Substitutions in a minibinder against a DUF3823 domain-containing protein

The target is a DUF3823 domain-containing protein from an unclassified Algoriphagus.

Target sequence: MNSKLYLFLSINLLVFLTGCELDNYEEPKSTLIGQVIFEDLPINVRSNGVELELWQPGYDLFTKIPVYVNQDGSFSTKVFDGDYKLTMLRGAPWVYTSDTINVTVRGNAEVDVQVSPYYIFENVGFSRQGASEITADFNLRQVTDQENLEFVRVYLGRTTILDQNINIANATLNAADIDDVSMPFSMGVTIPASLAGRNYVFARLGVKVRDVPELLYSSPQKIMLD

Starting binder sequence: SISFIIIAIRLLMRMQQYINEEEREFIEELNDPDDEDDDELEEMEKMLQQFQQIRQSIDNSQYQLRRILRRLRQKRRQSQ

In silico complex, binder last:
Amino acid sequence: MNSKLYLFLSINLLVFLTGCELDNYEEPKSTLIGQVIFEDLPINVRSNGVELELWQPGYDLFTKIPVYVNQDGSFSTKVFDGDYKLTMLRGAPWVYTSDTINVTVRGNAEVDVQVSPYYIFENVGFSRQGASEITADFNLRQVTDQENLEFVRVYLGRTTILDQNINIANATLNAADIDDVSMPFSMGVTIPASLAGRNYVFARLGVKVRDVPELLYSSPQKIMLD
Amino acid sequence: SISFIIIAIRLLMRMQQYINEEEREFIEELNDPDDEDDDELEEMEKMLQQFQQIRQSIDNSQYQLRRILRRLRQKRRQSQ
Repeated sequence: MNSKLYLFLSINLLVFLTGCELDNYEEPKSTLIGQVIFEDLPINVRSNGVELELWQPGYDLFTKIPVYVNQDGSFSTKVFDGDYKLTMLRGAPWVYTSDTINVTVRGNAEVDVQVSPYYIFENVGFSRQGASEITADFNLRQVTDQENLEFVRVYLGRTTILDQNINIANATLNAADIDDVSMPFSMGVTIPASLAGRNYVFARLGVKVRDVPELLYSSPQKIMLD
Repeated sequence: SISFIIIAIRLLMRMQQYINEEEREFIEELNDPDDEDDDELEEMEKMLQQFQQIRQSIDNSQYQLRRILRRLRQKRRQSQ
């Protein structure tokens, strides 16, 4: 604990020393905010799993700035005023393109990033089934021509931060066991003993496609157990 | 000096590694079913957001130092 405090203090001191020695060091004052969307649907992702990139071509050497996407698909990052290009990275739960978005930042700027996911969830509902099970009812909509579904998974957890990396229990339906993706889904997940004594749990769905590491998720929902 | 800036960039890279390790340990705690109450769980959610804010601060500092380093190296080459 004390070593972690000394590390944070050392880091802040070093930043101050570098700023004091460099006449043209300054902090960014402007904010770029936005949303990753498909049509008018916010696209949900894993916490700290998906990034975009900003870059600024110009007189100086180009350097890319990571833009971290929140689990509800929103992003907010501090930047200097200027003209930027915003790009996507491979591995996110949407079709990769090399297209760029021109973004002009003068004070605050807002930009929505339109993407094409492979599948999205529709008509999502969670309900308690007896004392020991949560049932998820939903539809999948195939957005692209690719039939690349790998699996659908339902997650249970203690907080709204809930994904493939952060969950207490889950249940999987593999694509090989799905007769017709266009039909309504009903999946159950057992409430483990570790969650059964709580007044509530959170539930969330995720869909995985082949050759894409990150899943697309539904919004997390609170389910009362009492 | 150029040497001082390079040392500062390396220190920021070590800070990033430390933050990533702390986040991994924190995620292991979130996945361990323990007797945390609702207030403790809410604080854990806030900590995950704080890791992201710290990363953004490190990124901004690295961006500025790399810009300044590039300009100093260009001036040195042009003066030779």

All structures and outcomes are computed rather than measured, with each effect drawn from a comparison of predicted interfaces.

The first variant carries Glu23His and Arg67Val. Binder Glu23 hydrogen-bonds to target Asn48, and Arg67 grazes target Asp60 and Phe80. In the prediction, the pair renders the binder about as sticky as before. His23 rests against target Asn48 and Val67 meets target Tyr59, so the small gains and losses may cancel. The starting design remains the parent.

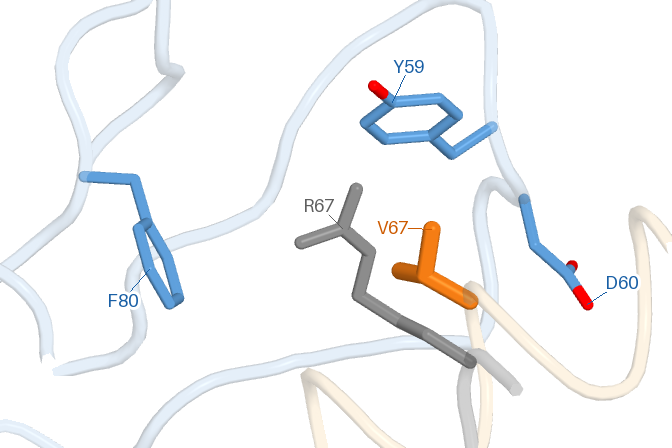
Arg67Val beside target Tyr59, Asp60 and Phe80, with the old side chain gray, the new one orange and target residues blue. In every panel, a dashed line is a polar contact in that particular model; some don't hold up in repeat predictions, and the text doesn't count them.

Next come Leu41Ala and Gln52Met, in the binder's second helix. Leu41 lies against target Arg158 and Thr159, and Gln52 against target Tyr68. With these substitutions, predicted binding comes out weaker than for the parent. Met52 keeps its partner, but Ala41 reaches only target Thr159, and binder loop residues Asp32 and Glu36 lose their bonds to target Arg158. The leucine may help position that arginine.

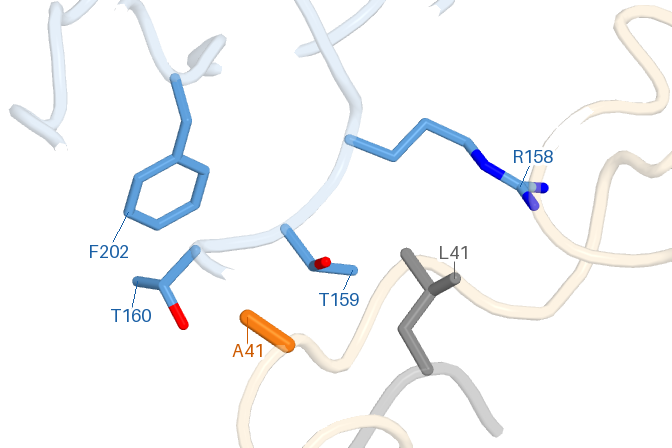
Leu41Ala with target Arg158, Thr159, Thr160 and Phe202, the parent overlaid on the variant.

Leu48Glu, Asp59Ser and Gln64Phe share the second helix. Leu48 touches target Ile161, Asp59 contacts target Pro66 and Tyr68, and Gln64 meets target Tyr25, Phe80 and the Glu26 backbone. Modeling suggests that the binder gains affinity, and this variant becomes the parent. Glu48 adds a hydrogen bond to target Ser47, Ser59 keeps one to target Tyr68, and Phe64 settles among target Pro28, Ile65, Val79 and Phe80. An aromatic ring plausibly suits that nonpolar patch, though no substitution can be credited alone.

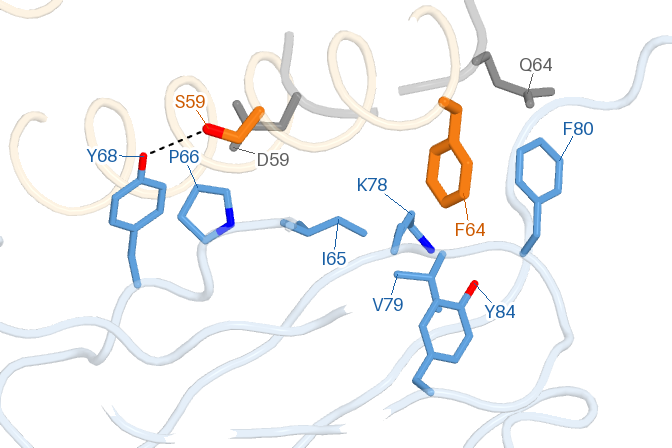
Gln64Phe and Asp59Ser with target Ile65, Pro66, Tyr68, Val79 and Phe80.

Phe4Ala and Leu30Asp alter the first helix. Phe4 has no stable contact, while Leu30 leans on target Ile161 and Ile166. For this variant, the interface is predicted to bind worse. Asp30 keeps the backbone hydrogen bond to target Arg158 but leaves both isoleucines, probably because a short, charged side chain is a poor partner for them.

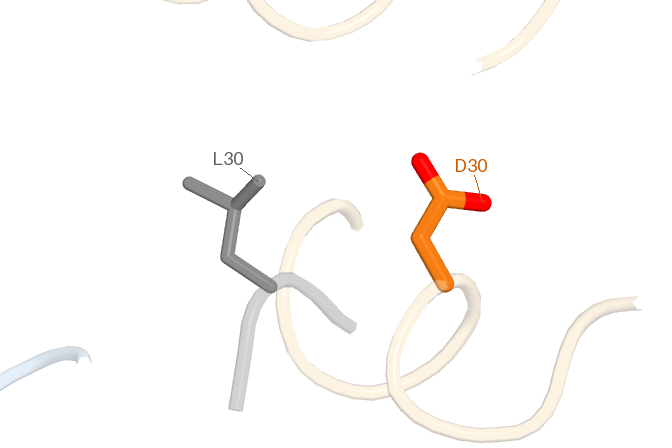
Leu30Asp, with the parent overlaid on the variant.

Another variant pairs Asp38His with Tyr63Ile. Asp38 forms a salt bridge with target Arg198 and a hydrogen bond to target Tyr200, and Tyr63 lies along target Thr63, Lys64 and Ile65. The substitutions render the modeled binder far less sticky. His38 has no lasting contact, Ile63 moves into the patch around target Val79 and Phe80, and the binder shifts, undoing the packing of its Leu30. Losing the charge pair is one plausible cause, and losing the ring another.

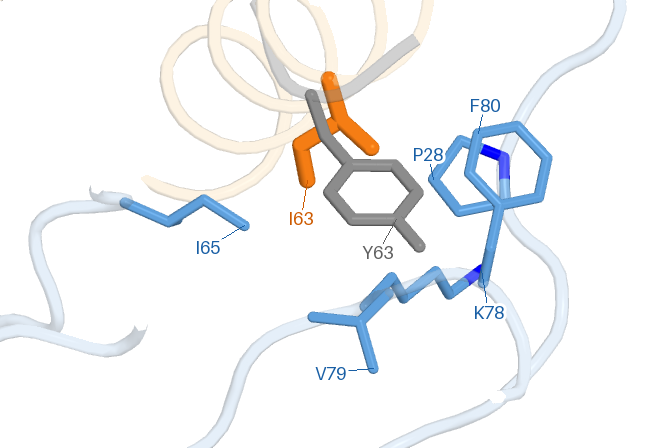
Tyr63Ile with target Pro28, Ile65, Val79 and Phe80, the parent overlaid on the variant.

Ser1Ala and Glu48Asp follow. Ser1 has no regular partner, and Glu48 hydrogen-bonds to target Ser47 and touches target Ile161. With both in place, computed binding comes out about equal to the parent's, and the parent stays. Ala1 brushes target Leu22, while Asp48 keeps both partners and adds a bond to target Asn48. Either acid seems able to serve here.

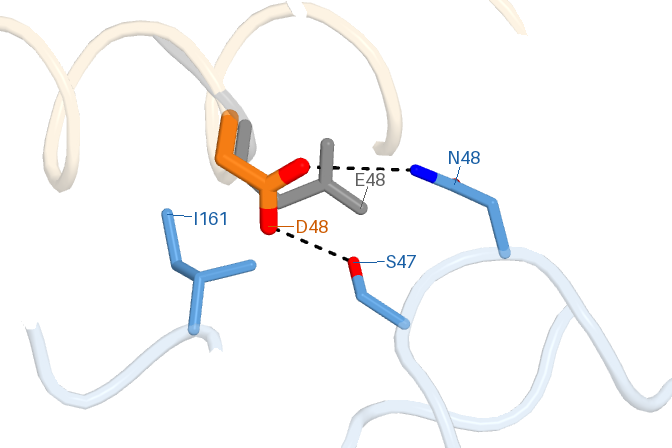
Glu48Asp with target Ser47, Asn48 and Ile161.

Asn31Tyr, Asn60Glu and Arg71His come together. Asn31 hydrogen-bonds to the backbone of target Asn165 and Asn167, Asn60 bonds to target Thr77 and Lys78, and Arg71 has no stable contact. Modeling suggests a large loss of affinity. Glu60 keeps its bonds and His71 reaches target Tyr25, but Tyr31 bonds to the target Ile166 backbone instead, and binder Leu30 loses its packing. The bulky ring may disturb a fit that the small amide allows.

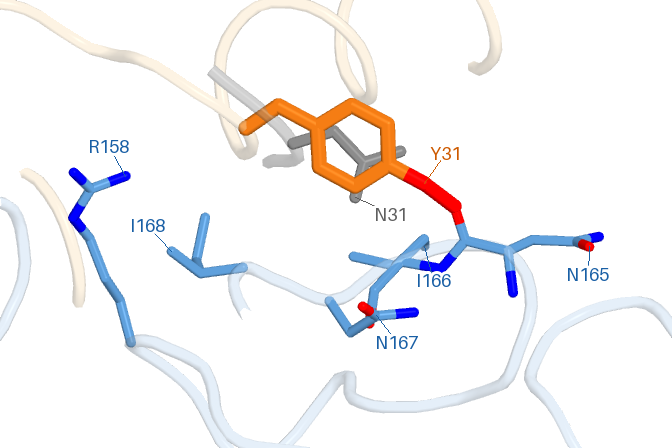
Asn31Tyr with target Arg158, Asn165, Ile166 and Asn167.

Glu23Asp, Leu30Phe and Gln56Lys span both helices. Glu23 bonds to target Asn48, Leu30 sits on target Ile161 and Ile166, and binder Gln56 hydrogen-bonds to target Thr77 and the backbone of target Pro66 and Tyr68. For this variant, the interface is predicted to bind far worse. The binder cannot be placed reliably, so no new contacts are available to explain why.

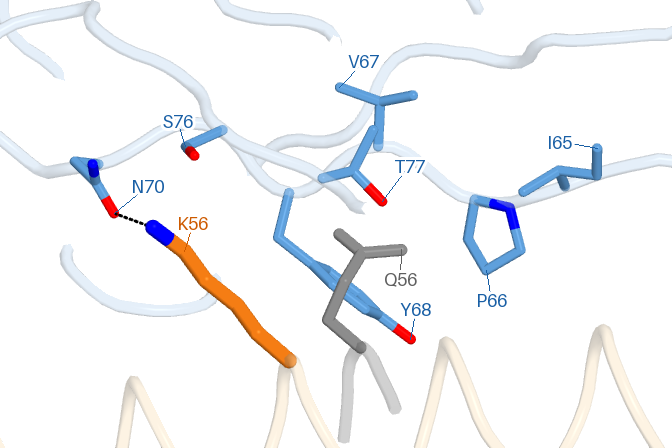
Gln56Lys with target Pro66, Tyr68, Ser76 and Thr77.

The next variant combines Gln56Ala, Tyr63Trp and Ile68Leu. Binder Gln56 makes the bonds just described, Tyr63 runs along target Thr63 to Ile65, and Ile68 touches target Tyr25. In the prediction, the set renders the binder less sticky. Ala56 merely touches target Tyr68, and Leu68 turns to target Leu22. Trp63 enters the patch used by binder Phe64, which loses target Pro28 and Ile65. Missing hydrogen bonds and competition between the rings could both contribute.

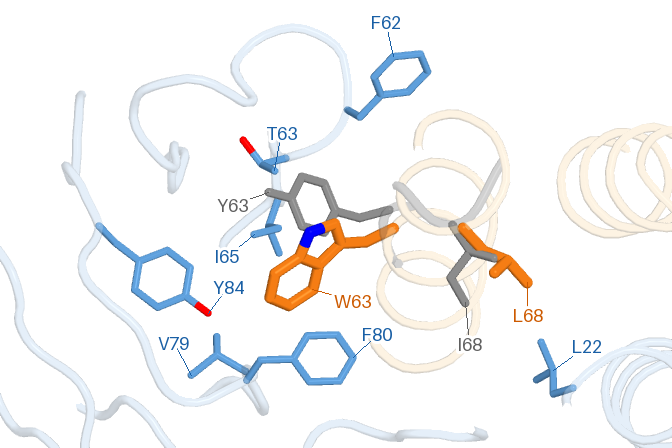
Tyr63Trp and Ile68Leu with target Leu22, Ile65, Val79, Phe80 and Tyr84.

Asp35Asn changes the binder's loop and Arg70Pro its second helix. Asp35 skims target Arg158 and Ser194, as Arg70 does target Asp60. With this pair, predicted binding comes out weaker than for the parent. The Asn35 backbone bonds to target Arg158, but binder Asp34 and Glu36 lose their bonds to it, and Pro70 has no stable contact. The rearranged loop contacts may be responsible, or proline may strain the helix.

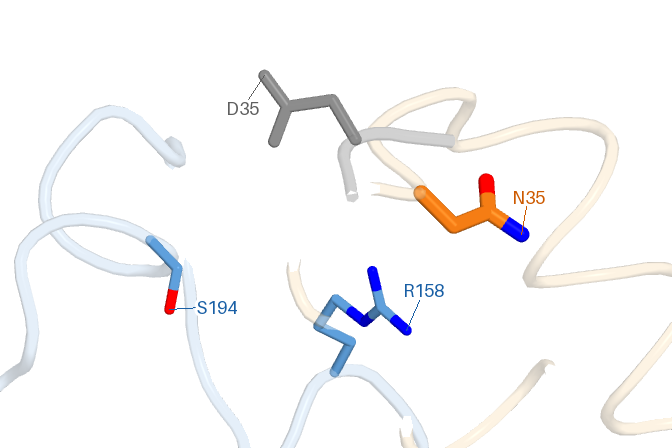
Asp35Asn with target Arg158 and Ser194.

Ile27Phe accompanies Arg66Gln. Ile27 rests on target Ile166, and Arg66 just reaches target Thr63. Modeling suggests that the binder loses affinity. Phe27 meets target Ile161 instead, Gln66 contacts target Tyr59 and Thr63, and the binder moves, taking its Leu30 off both target isoleucines. The ring may be too large to share this surface with the leucine.

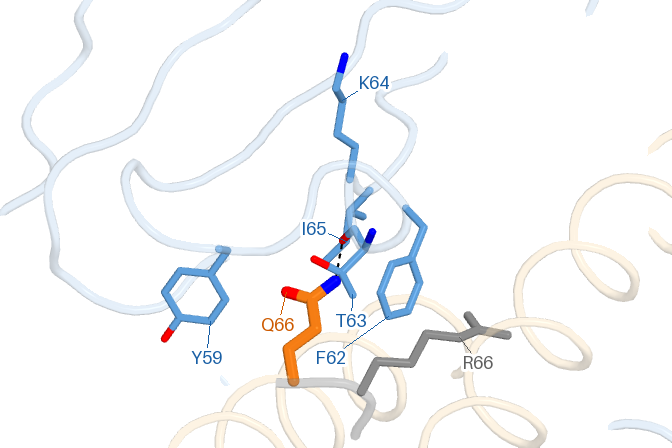
Arg66Gln with target Tyr59, Phe62 and Thr63.

Gln16Leu and Arg55Asn both lie near target Tyr68. Gln16 grazes it, while Arg55 lies against it and hydrogen-bonds to target Asn48. For this variant, the interface is computed to bind far worse. Leu16 has no lasting contact, and Asn55 keeps only the tyrosine. Asparagine is probably too short to span both partners, though this hardly explains so large a drop.

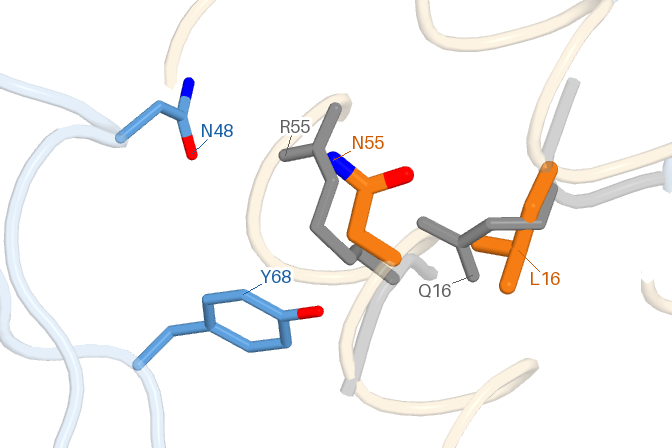
Arg55Asn and Gln16Leu with target Asn48 and Tyr68.

Ala8Arg and Ile54Ala change one residue in each helix, neither in stable contact with the target. Together they render the modeled binder stickier, and this variant becomes the parent. Arg8 forms a salt bridge with target Asp23 and lies against target Phe16, Cys20 and Tyr25, while binder Ser61 gains a hydrogen bond to target Glu27. Arginine's reach and charge offer a likely explanation, although Ala54, still without a partner, could help indirectly.

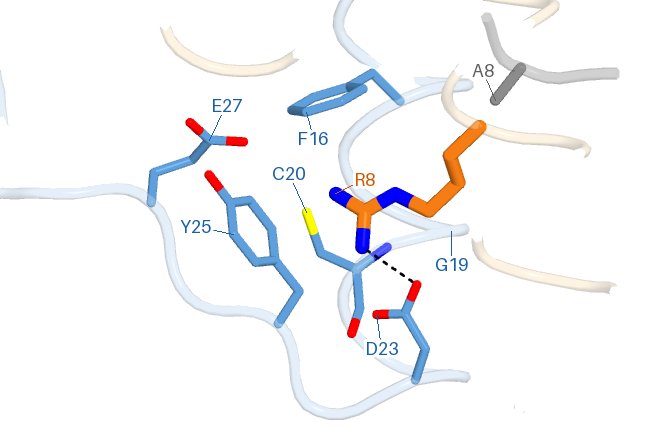
Ala8Arg with target Phe16, Cys20, Asp23 and Tyr25.

Met15Gln, Glu36Pro and Arg55Met are next. Met15 touches target Asn12, Glu36 forms a salt bridge with target Arg158, and Arg55 lies against target Asn48 and Tyr68. With these substitutions, predicted binding comes out far weaker than for the parent. No trustworthy arrangement of the complex emerges. Proline cannot make the salt bridge, but its share of the loss is unknown.

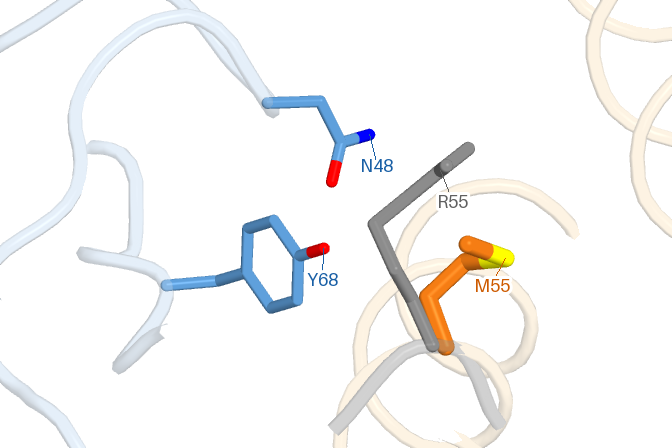
Arg55Met with target Asn48 and Tyr68.

Met15Gln also appears with Asp35Val. Met15 contacts target Asn12, and Asp35 has no regular partner in this parent. Modeling suggests that the binder loses affinity. Gln15 only brushes target Phe8 and Asn12, and the Val35 backbone bonds to target Arg158 while binder Glu36 loses its salt bridge. The Asp35Asn variant shows the same exchange, so Asp35 may help arrange the loop, though neither variant isolates it.

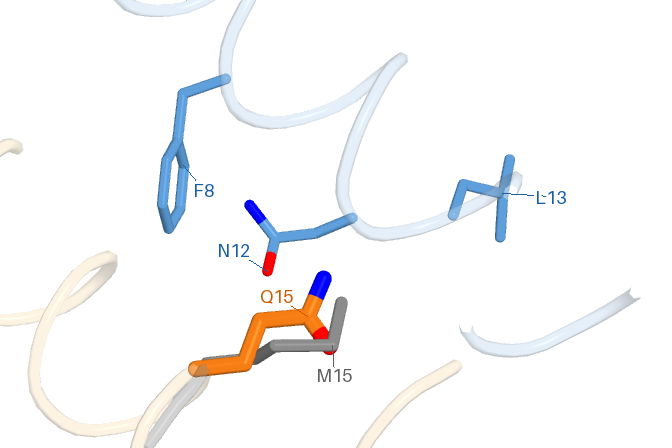
Met15Gln with target Phe8, Asn12 and Leu13.

The best design carries Ala8Arg, Leu48Glu, Ile54Ala, Asp59Ser and Gln64Phe. It is predicted to bind far better than the starting design, and its interface is modeled with confidence.

Final binder sequence: SISFIIIRIRLLMRMQQYINEEEREFIEELNDPDDEDDDELEEMEKMEQQFQQARQSISNSQYFLRRILRRLRQKRRQSQ

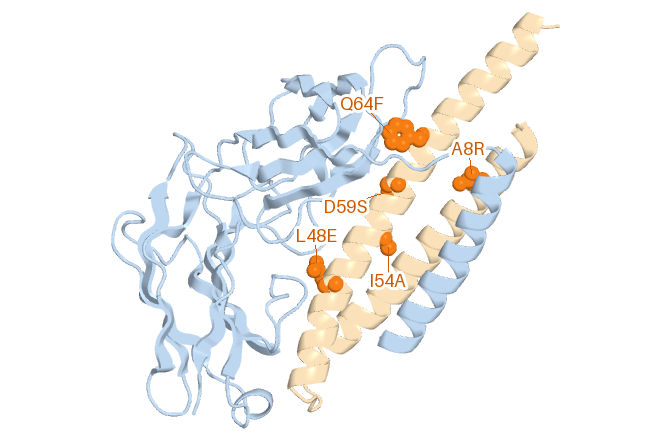
The final complex, with the target pale blue, the binder pale orange and side chains that differ from the start as orange spheres.

The predictions favor a binder that covers two nonpolar patches: an aromatic residue at binder position 64 against target Pro28, Ile65, Val79 and Phe80, and aliphatic residues at binder positions 27 and 30 against target Ile161 and Ile166. They also favor complementary charges, with binder Arg8, Glu36 and Asp38 facing target Asp23, Arg158 and Arg198 respectively. Elsewhere on the binder, they favor amides at 31 and 56 that bond to target backbone, either acid at 48 for target Ser47, a long arginine at 55 across target Asn48 and Tyr68, and tyrosine at 63.

Because every variant combines substitutions, these preferences are inferences. On that footing, the predictions argue against a charge at binder position 30, bulky rings at 27 or 31, shortening Leu41, Arg55 or Gln56, proline at 36 or 70, and loop changes that separate binder Glu36 from target Arg158.